The target was a putative thioesterase domain-containing protein from bacteria.

Target sequence: MHQIALERLVAYLREKVPMARHFDIRPGRVDDTGLILEAPLASNFNDKKTAFAGTLASLCTLSGWAMTSLVCEDAGYQTDIAVIKSDVRYARPCSEQMIQARCDWPSPEEIGRLIDLLERQSRGVISLNAKVLSRDKTAVTYTGDYSAKIL

Starting nanobody, numbered sequentially along the chain: QVQLQESGGGLVQAGGSLRLSCAASERTSPNAAQGWFRQAPGREREFLAQISRTGFFKYYAESVKDRTTISRDNAKNTVYLEMNNLNADDTGIYFCAASPRFVRPKARSYDYWGQGTQVTVSS

Modelled complex:
């Protein structure tokens, strides 16, 4: 069930967002730490043959978008979701053959706040965290704020 | 009104596993959370696990997360708790609970409760 939901969201992204196809964004694994989006290094090189910073930022951003979508759908809402703020730190180069951005599971408190806002105001915000590892060390840390508005 | 019924309790040997079921009388609301708690004699109800309406969001008490799985089958309106490597400290009454909203994993946040099922772990 969890993996199928992620696959559906990525199929939607690849259909509707041309840059998702250019980055070749793929569904990764859903595990005990969060949901993962991935993209191959081979189509996302920078001038040093490591991961392009634009891809790293986009993959993290879309992982948070996917998580926000799942939170809203799980609560029974159809929403228009947009990133409204992001903070990206590039700690070290990423040389993984498959670039993986993991968005952390939100806490019950974070989910509850978003749902309360959606119920009362038809719109809300949630802050999400993502990271990219390279050789088991943090290459990127990401925080994103997402708005969701009931359609 | 949601009515909850636990089943699957009983006597289990130490080191063994349990699988509990919580059947609901009707589908929960879109914002529902369902959880499992337990109560040992002389102690407060202890949070074990919580699952969202679709099952995508799962939360576990730190003390049991490495040996516990919460799941649900929405076609049967049933939530399950599996717990492995049982010991005597796991003896108690196990309760399922539900809320129309996604809530903090604490007993006082839950609106609806089952009657409980006894689990006894023998040595």
């Amino acid at each position: 069930m969890h993996q199928i939901a992620l696959e559906r969201l990525v199929a939607y992204l690849r259909e509707k967002v041309p840059m998702a196809r250019h980055f070749d964004i793929r569904p990764g694994r859903v595990d005990d730490t969060g949901l993962i989006l991935e993209a191959p290094l081979a189509s996302n090189f920078n001038d040093k043959k490591t991961a392009f910073a634009g891809t790293l930022a986009s993959l993290c951003t879309l992982s948070g978008w996917a998580m926000t979508s799942l939170v809203c759908e799980d609560a029974g809402y159809q929403t228009d979701i947009a990133v409204i703020k992001s903070d990206v730190r590039y700690a070290r180069p990423c040389s993984e053959q498959m670039i993986q951005a993991r968005c952390d599971w939100p806490s019950p408190e974070e989910i509850g706040r978003l749902i309360d806002l959606l119920e009362r105001q038809s719109r809300g915000v949630i802050s999400l965290n993502a990271k990219v590892l390279s050789r088991d060390k943090t290459a990127v840390t990401y925080t994103g704020d997402y708005s969701a508005k009931i359609l | 009104q949601v009515q909850l019924q636990e089943s699957g309790g009983g006597l289990v040997q130490a080191g063994g596993s349990l699988r509990l079921s919580c059947a609901a009388s009707e589908r929960t609301s879109p914002n529902a959370a369902q959880g499992w708690f337990r109560q040992a004699p002389g102690r407060e109800r202890e949070f074990l696990a919580q699952i969202s309406r679709t099952g995508f969001f799962k939360y576990y008490a730190e003390s049991v997360k490495d040996r516990t799985t919460i799941s649900r089958d929405n076609a049967k309106n049933t939530v399950y708790l599996e717990m492995n490597n049982l010991n005597a400290d796991d003896t108690g009454i196990y309760f399922c609970a539900a809320s129309p909203r996604f809530v903090r994993p604490k007993a006082r946040s839950y609106d609806y409760w089952g009657q409980g099922t006894q689990v006894t772990v023998s040595s």

All structures and changes in binding described here were predicted by computation, and none was checked by measurement.

The first candidate combined A32Q in CDR1 with R53K and T54G in CDR2, and was predicted to bind more tightly than the starting design. Ala32 had made no steady contact, whereas the longer Gln32 lay against the target's Ala75 and Ile115 and hydrogen-bonded to the Ala75 backbone. Lys53 also bonded to that backbone, where Arg53 had used the backbone of Asp74. Gly54 gave up threonine's side-chain contacts, but the main chain of binder residues 54 to 56 now bonded to the target's Asp74. Glycine may have let the loop settle around this carboxylate. All three swaps were carried forward in the incumbent, the best design so far.

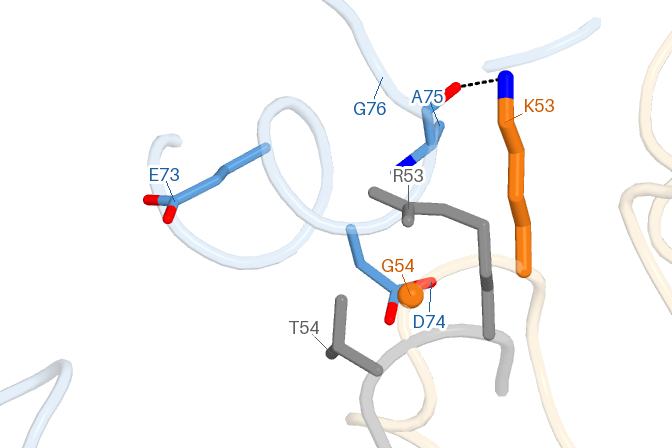
R53K and T54G beside target Asp74 and Ala75, with old side chains in gray, new ones in orange and target residues in blue. Throughout, dashed lines are the polar contacts of just the one model drawn; some don't hold up in repeat predictions, and the text doesn't count them.

The second candidate carried S52K and K53E in CDR2 and F102K in CDR3. Predicted affinity fell sharply, and no reliable pose emerged. Ser52 had hydrogen-bonded to the target's Asp74, and Phe102 had covered its Pro108, Ile111 and Gly112. Lysine probably suited that nonpolar patch poorly, while Glu53 may have been repelled by Asp74.

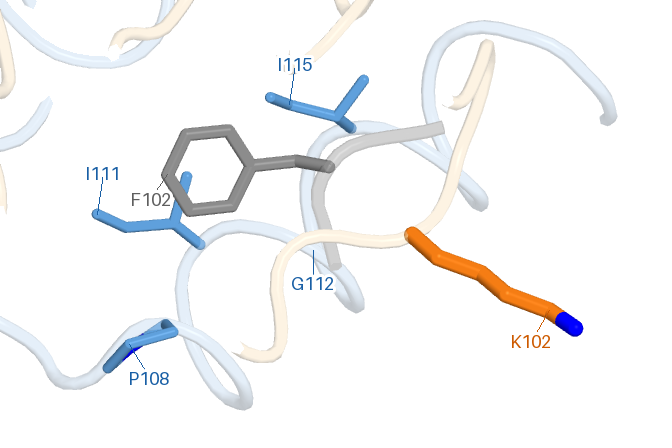
F102K, laid onto the incumbent's pose, with target Pro108, Ile111, Gly112 and Ile115.

With Q32I and F102S, the third candidate was predicted to bind much more weakly. Isoleucine has no side-chain hydrogen-bond donor, and it kept none of Gln32's contacts with the target's Ala75 and Ile115. The small Ser102 reached only Ile111 of the patch that phenylalanine had covered. Either loss could have been costly.

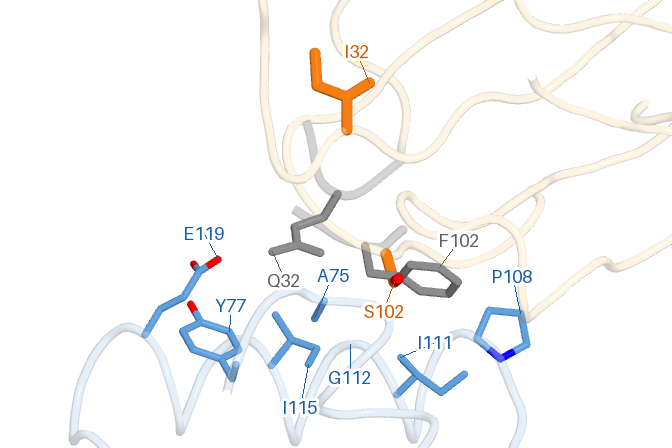
Q32I and F102S near target Ala75, Pro108, Ile111 and Ile115.

The fourth candidate, with G55D, F102Y and R104K, performed about as well as the incumbent in silico. Tyr102 preserved the ring's contacts and added the target's Ile115. Asp55 kept the backbone bond to the target's Asp74 and gained one to His2. Lys104 still rested on the target's Glu109 but lacked arginine's salt bridge. Gains and losses may have cancelled, and the swaps were not retained.

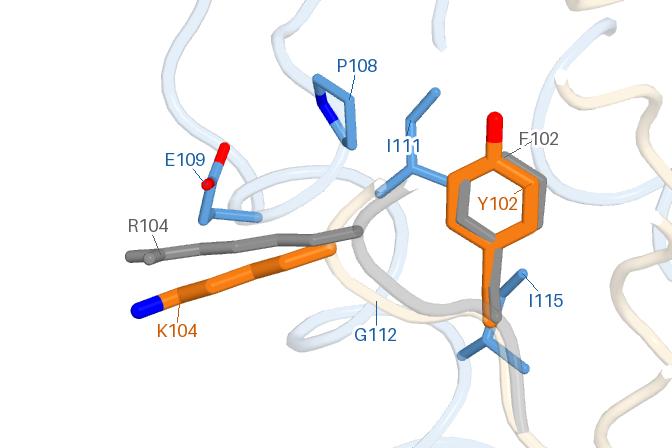
F102Y and R104K with target Pro108, Glu109, Ile111 and Ile115.

Pairing S52A with F102Y in the fifth candidate lowered predicted affinity. Tyr102 made the same contacts as in the previous candidate, but Ala52 merely grazed the target's Asp74, having no hydroxyl to bond with it. That missing bond was the likelier cause, although S52A was not tried alone.

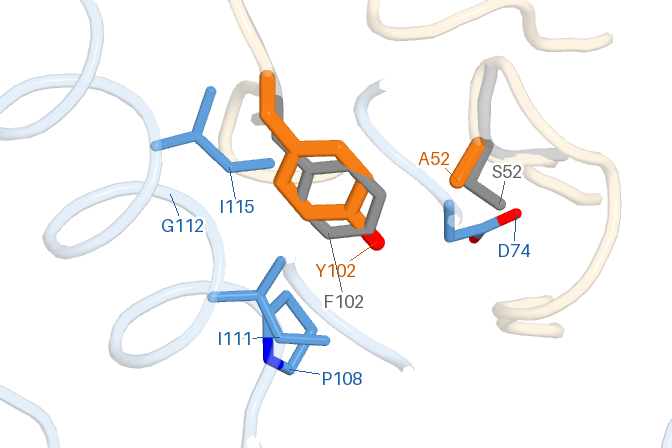
S52A and F102Y with target Asp74, Pro108, Ile111 and Ile115.

The sixth candidate changed CDR3 through R101H, V103A and P105F, and it outperformed the incumbent in silico. Arg101 had only brushed the target's Asp116, whereas His101 hydrogen-bonded to it. Ala103 settled against the target's Pro108, which valine had scarcely reached, and Phe105 took over proline's contact with the same residue. The binder's Arg104 lost its hold on Glu109, so that salt bridge appeared dispensable. This candidate became the incumbent, with the credit shared among its swaps.

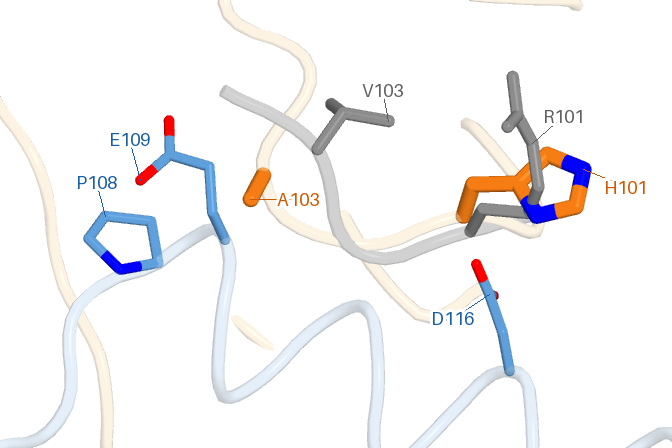
R101H and V103A near target Pro108, Glu109 and Asp116.

For the seventh candidate, F57H in CDR2 came with F102W and F105M, and predicted affinity dropped steeply. No dependable complex was obtained. Phe57 had sat against the target's Val71, Asp74, Trp105 and Ile111, a largely hydrophobic site that histidine may have been too polar to fill. Tryptophan might also have been too bulky at binder position 102, while methionine removed the ring that had met the target's Pro108.

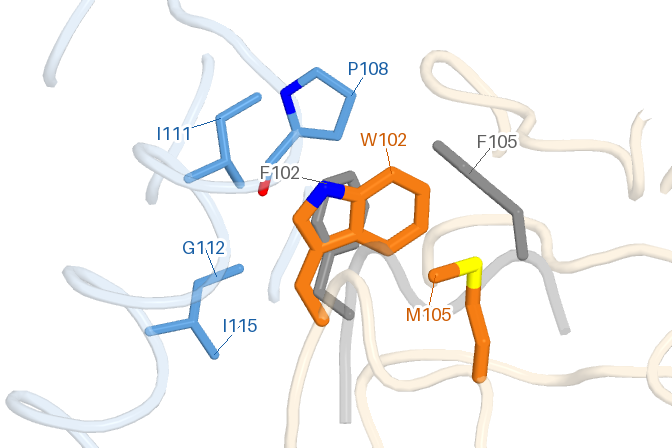
F102W and F105M with target Pro108, Ile111, Gly112 and Ile115.

The eighth candidate introduced G54H, F57K and F102N and underperformed badly in silico. Its placement was uncertain, so new contacts could not be read. Two phenylalanines that shared the target's Ile111 had become charged or polar, plausibly weakening the hydrophobic centre of the interface. Histidine also added bulk to the turn around the target's Asp74.

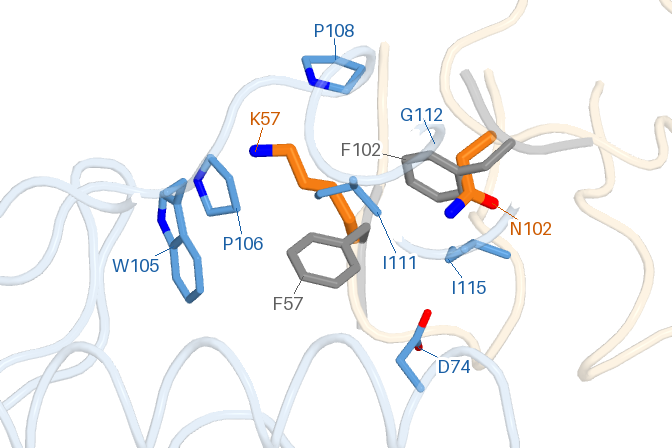
F57K and F102N, laid onto the incumbent's pose, near target Trp105, Pro108 and Ile111.

G54I, F56Y and F57P, all in CDR2, made up the ninth candidate, which was predicted to bind far more weakly. It too lacked a credible pose. Branched isoleucine and rigid proline both restrict the main chain and may have distorted the loop that bonded to the target's Asp74. Tyrosine added a hydroxyl where Phe56 had contacted the target's His2, Leu70, Asp74 and Trp105.

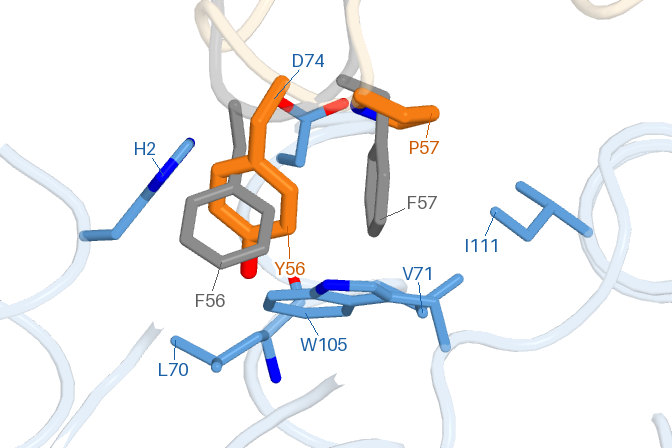
F56Y and F57P, laid onto the incumbent's pose, among target His2, Leu70, Val71, Asp74 and Trp105.

In the tenth candidate, F57L, Y59P and F105I produced a large fall in predicted affinity. Leu57 kept most of phenylalanine's partners but missed the target's Val71, and the neighbouring Phe56 lost Leu70 and its bond to His2. Pro59 touched the target's Pro108 as tyrosine had, but Ile105 made no lasting contact. A new salt bridge from the binder's Arg104 to Asp116 apparently could not offset the thinner packing.

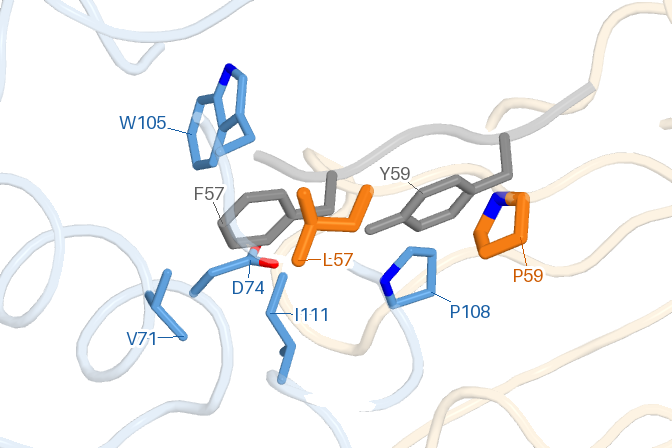
F57L and Y59P with target Val71, Trp105, Pro108 and Ile111.

The eleventh candidate shortened two side chains with Q32S and S52G. It was predicted to bind much more weakly and could not be placed with confidence. Serine was probably too short to reproduce Gln32's contacts with the target's Ala75 and Ile115, and glycine removed the hydroxyl that had bonded to Asp74.

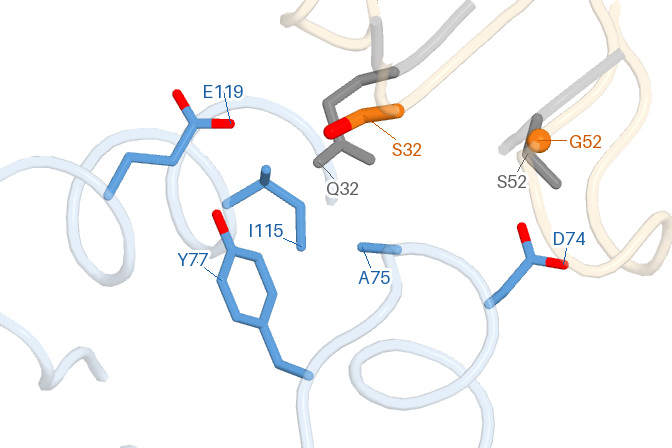
Q32S and S52G near target Asp74, Ala75 and Ile115.

S52Y, F56K and F105P were combined in the twelfth candidate, which fell far behind the incumbent in silico. No trustworthy pose was found. Tyrosine has a hydroxyl, but probably held it too far out to replace serine's at the target's Asp74, and Lys56 put a charge where a ring had met Leu70. Proline had occupied binder position 105 in earlier, well-defined complexes, making it a less likely culprit.

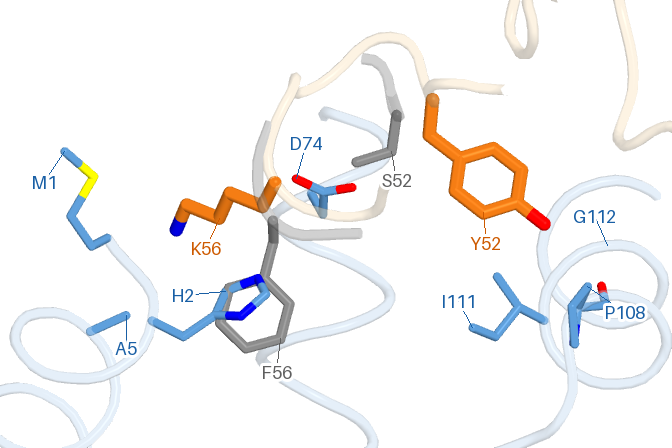
S52Y and F56K near target His2, Asp74 and Ile111.

The thirteenth candidate carried S52R, G55T and F56R. Again predicted affinity plunged, and the binding mode was unresolved. Arginine might seem a natural partner for the target's Asp74, but that residue was already engaged by a small hydroxyl and the loop's main chain. Long charged side chains may have disrupted this close fit.

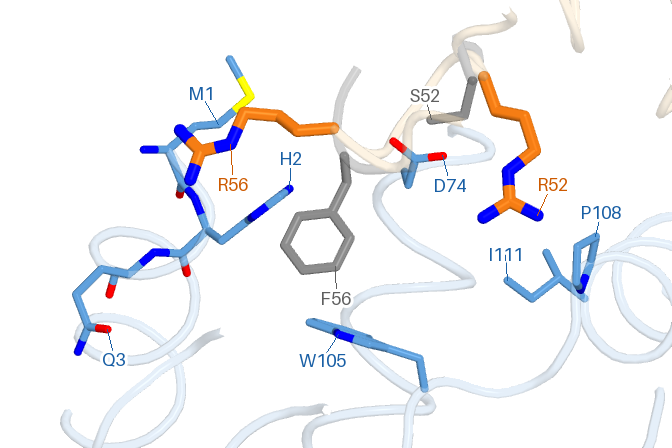
S52R and F56R, laid onto the incumbent's pose, near target His2, Asp74 and Trp105.

With G54S, F56Y and Y59R, the fourteenth candidate underperformed by a wide margin in silico. The nanobody shifted on the target. Ser54 bonded to the target's His2 and Asp74, and Arg59 left Pro108 for a salt bridge with Asp116. However, Tyr56 retained only the target's Trp105, and the binder's Gln32 lost Ala75 and Ile115. The new polar contacts seemed a poor exchange for the original fit.

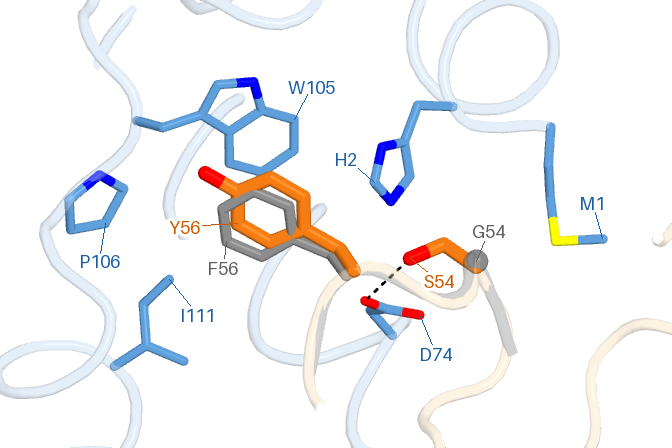
G54S and F56Y near target His2, Asp74 and Trp105, with the old binder laid onto the new pose.

The fifteenth candidate, G54H with H101T, was predicted to bind far more weakly. His54 lay against the target's Asp74 and still bonded to it, but glycine's bond from main chain to main chain was gone. Thr101 did not reach the target's Asp116. Hydrogen bonding thus suffered at both aspartates, and the two effects could not be separated.

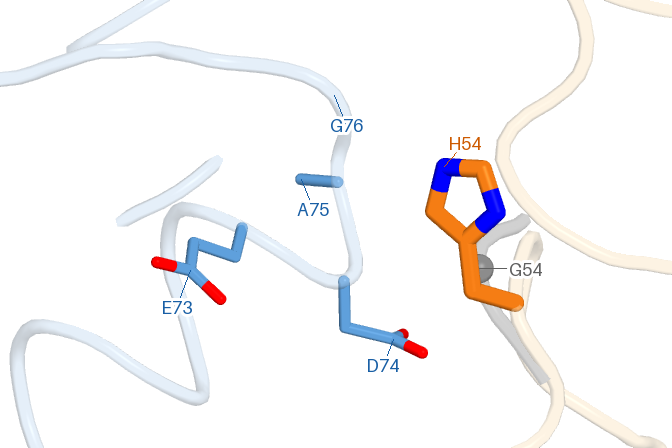
G54H beside target Glu73, Asp74, Ala75 and Gly76.

The sixteenth candidate carried F56L and A103G, and predicted affinity rose. Leu56 stayed against the target's His2, Leu70 and Asp74 and kept the backbone bond to Asp74, while giving up Trp105 and the bond to His2. Gly103 only skimmed the target's Pro108, where alanine had packed, and the binder's Phe102 lost Gly112 and Ile115. These reduced contacts did not explain the gain. It may have come from small adjustments elsewhere, since the binder's Gln32 gained a hydrogen bond to Glu119 and its Arg104 a salt bridge to Asp116. Both swaps entered the incumbent.

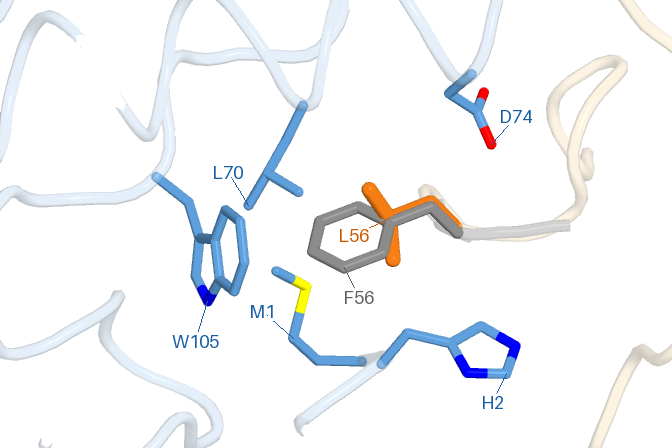
F56L among target His2, Leu70, Asp74 and Trp105.

The seventeenth candidate joined G54H to F102K and was predicted to bind much more weakly, with no convincing pose. Histidine may have crowded the turn at the target's Asp74, while lysine replaced the ring on Pro108 and Ile111 with a charged chain. Both swaps had appeared in earlier losing candidates, though never alone.

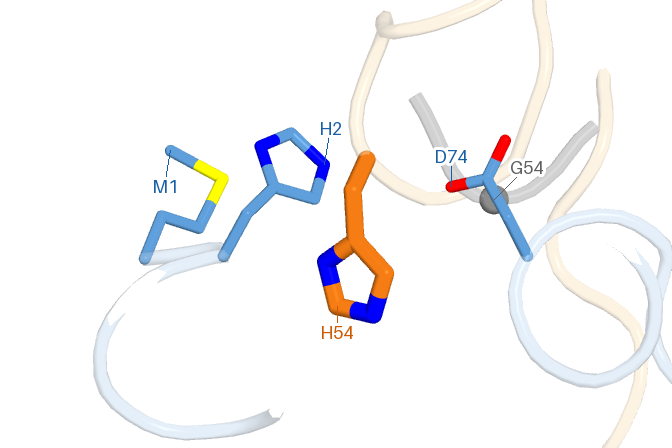
G54H near target Met1, His2 and Asp74.

The sixteenth candidate was therefore the best overall. It differed from the start by A32Q, R53K, T54G, F56L, R101H, V103G and P105F, had a confidently modelled interface, and was predicted to bind far more tightly.

Final sequence: QVQLQESGGGLVQAGGSLRLSCAASERTSPNQAQGWFRQAPGREREFLAQISKGGLFKYYAESVKDRTTISRDNAKNTVYLEMNNLNADDTGIYFCAASPHFGRFKARSYDYWGQGTQVTVSS

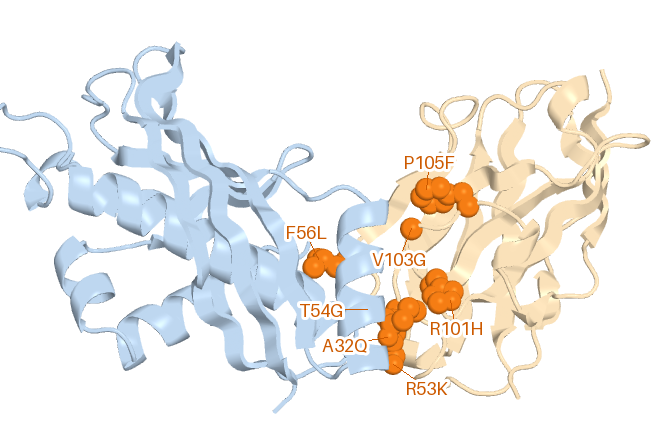
The whole final complex, with the target in pale blue, the binder in pale orange and side chains that differ from the start as orange spheres.

Taken together, the predictions favored a compact CDR2 turn around the target's Asp74, with a small hydroxyl at binder position 52, glycine at 54 and main-chain hydrogen bonds from 54 to 56. Beside it they favored hydrophobic cover: leucine or phenylalanine at 56 against the target's Leu70, phenylalanine at 57 against Val71, Trp105 and Ile111, and phenylalanine or perhaps tyrosine at 102 against Pro108 and Ile111. The binder's Tyr59 and Phe105 added rings on Pro108. At the edges, the preferred polar groups were glutamine at 32, reaching the target's Ala75 and Glu119, and histidine at 101 and arginine at 104, both meeting Asp116.

The predictions disfavored replacing Ser52 or Gly54, placing charges at 56, 57 or 102, and trading hydrophobic packing for salt bridges. Because every candidate carried several swaps, these preferences remained inferences from combinations.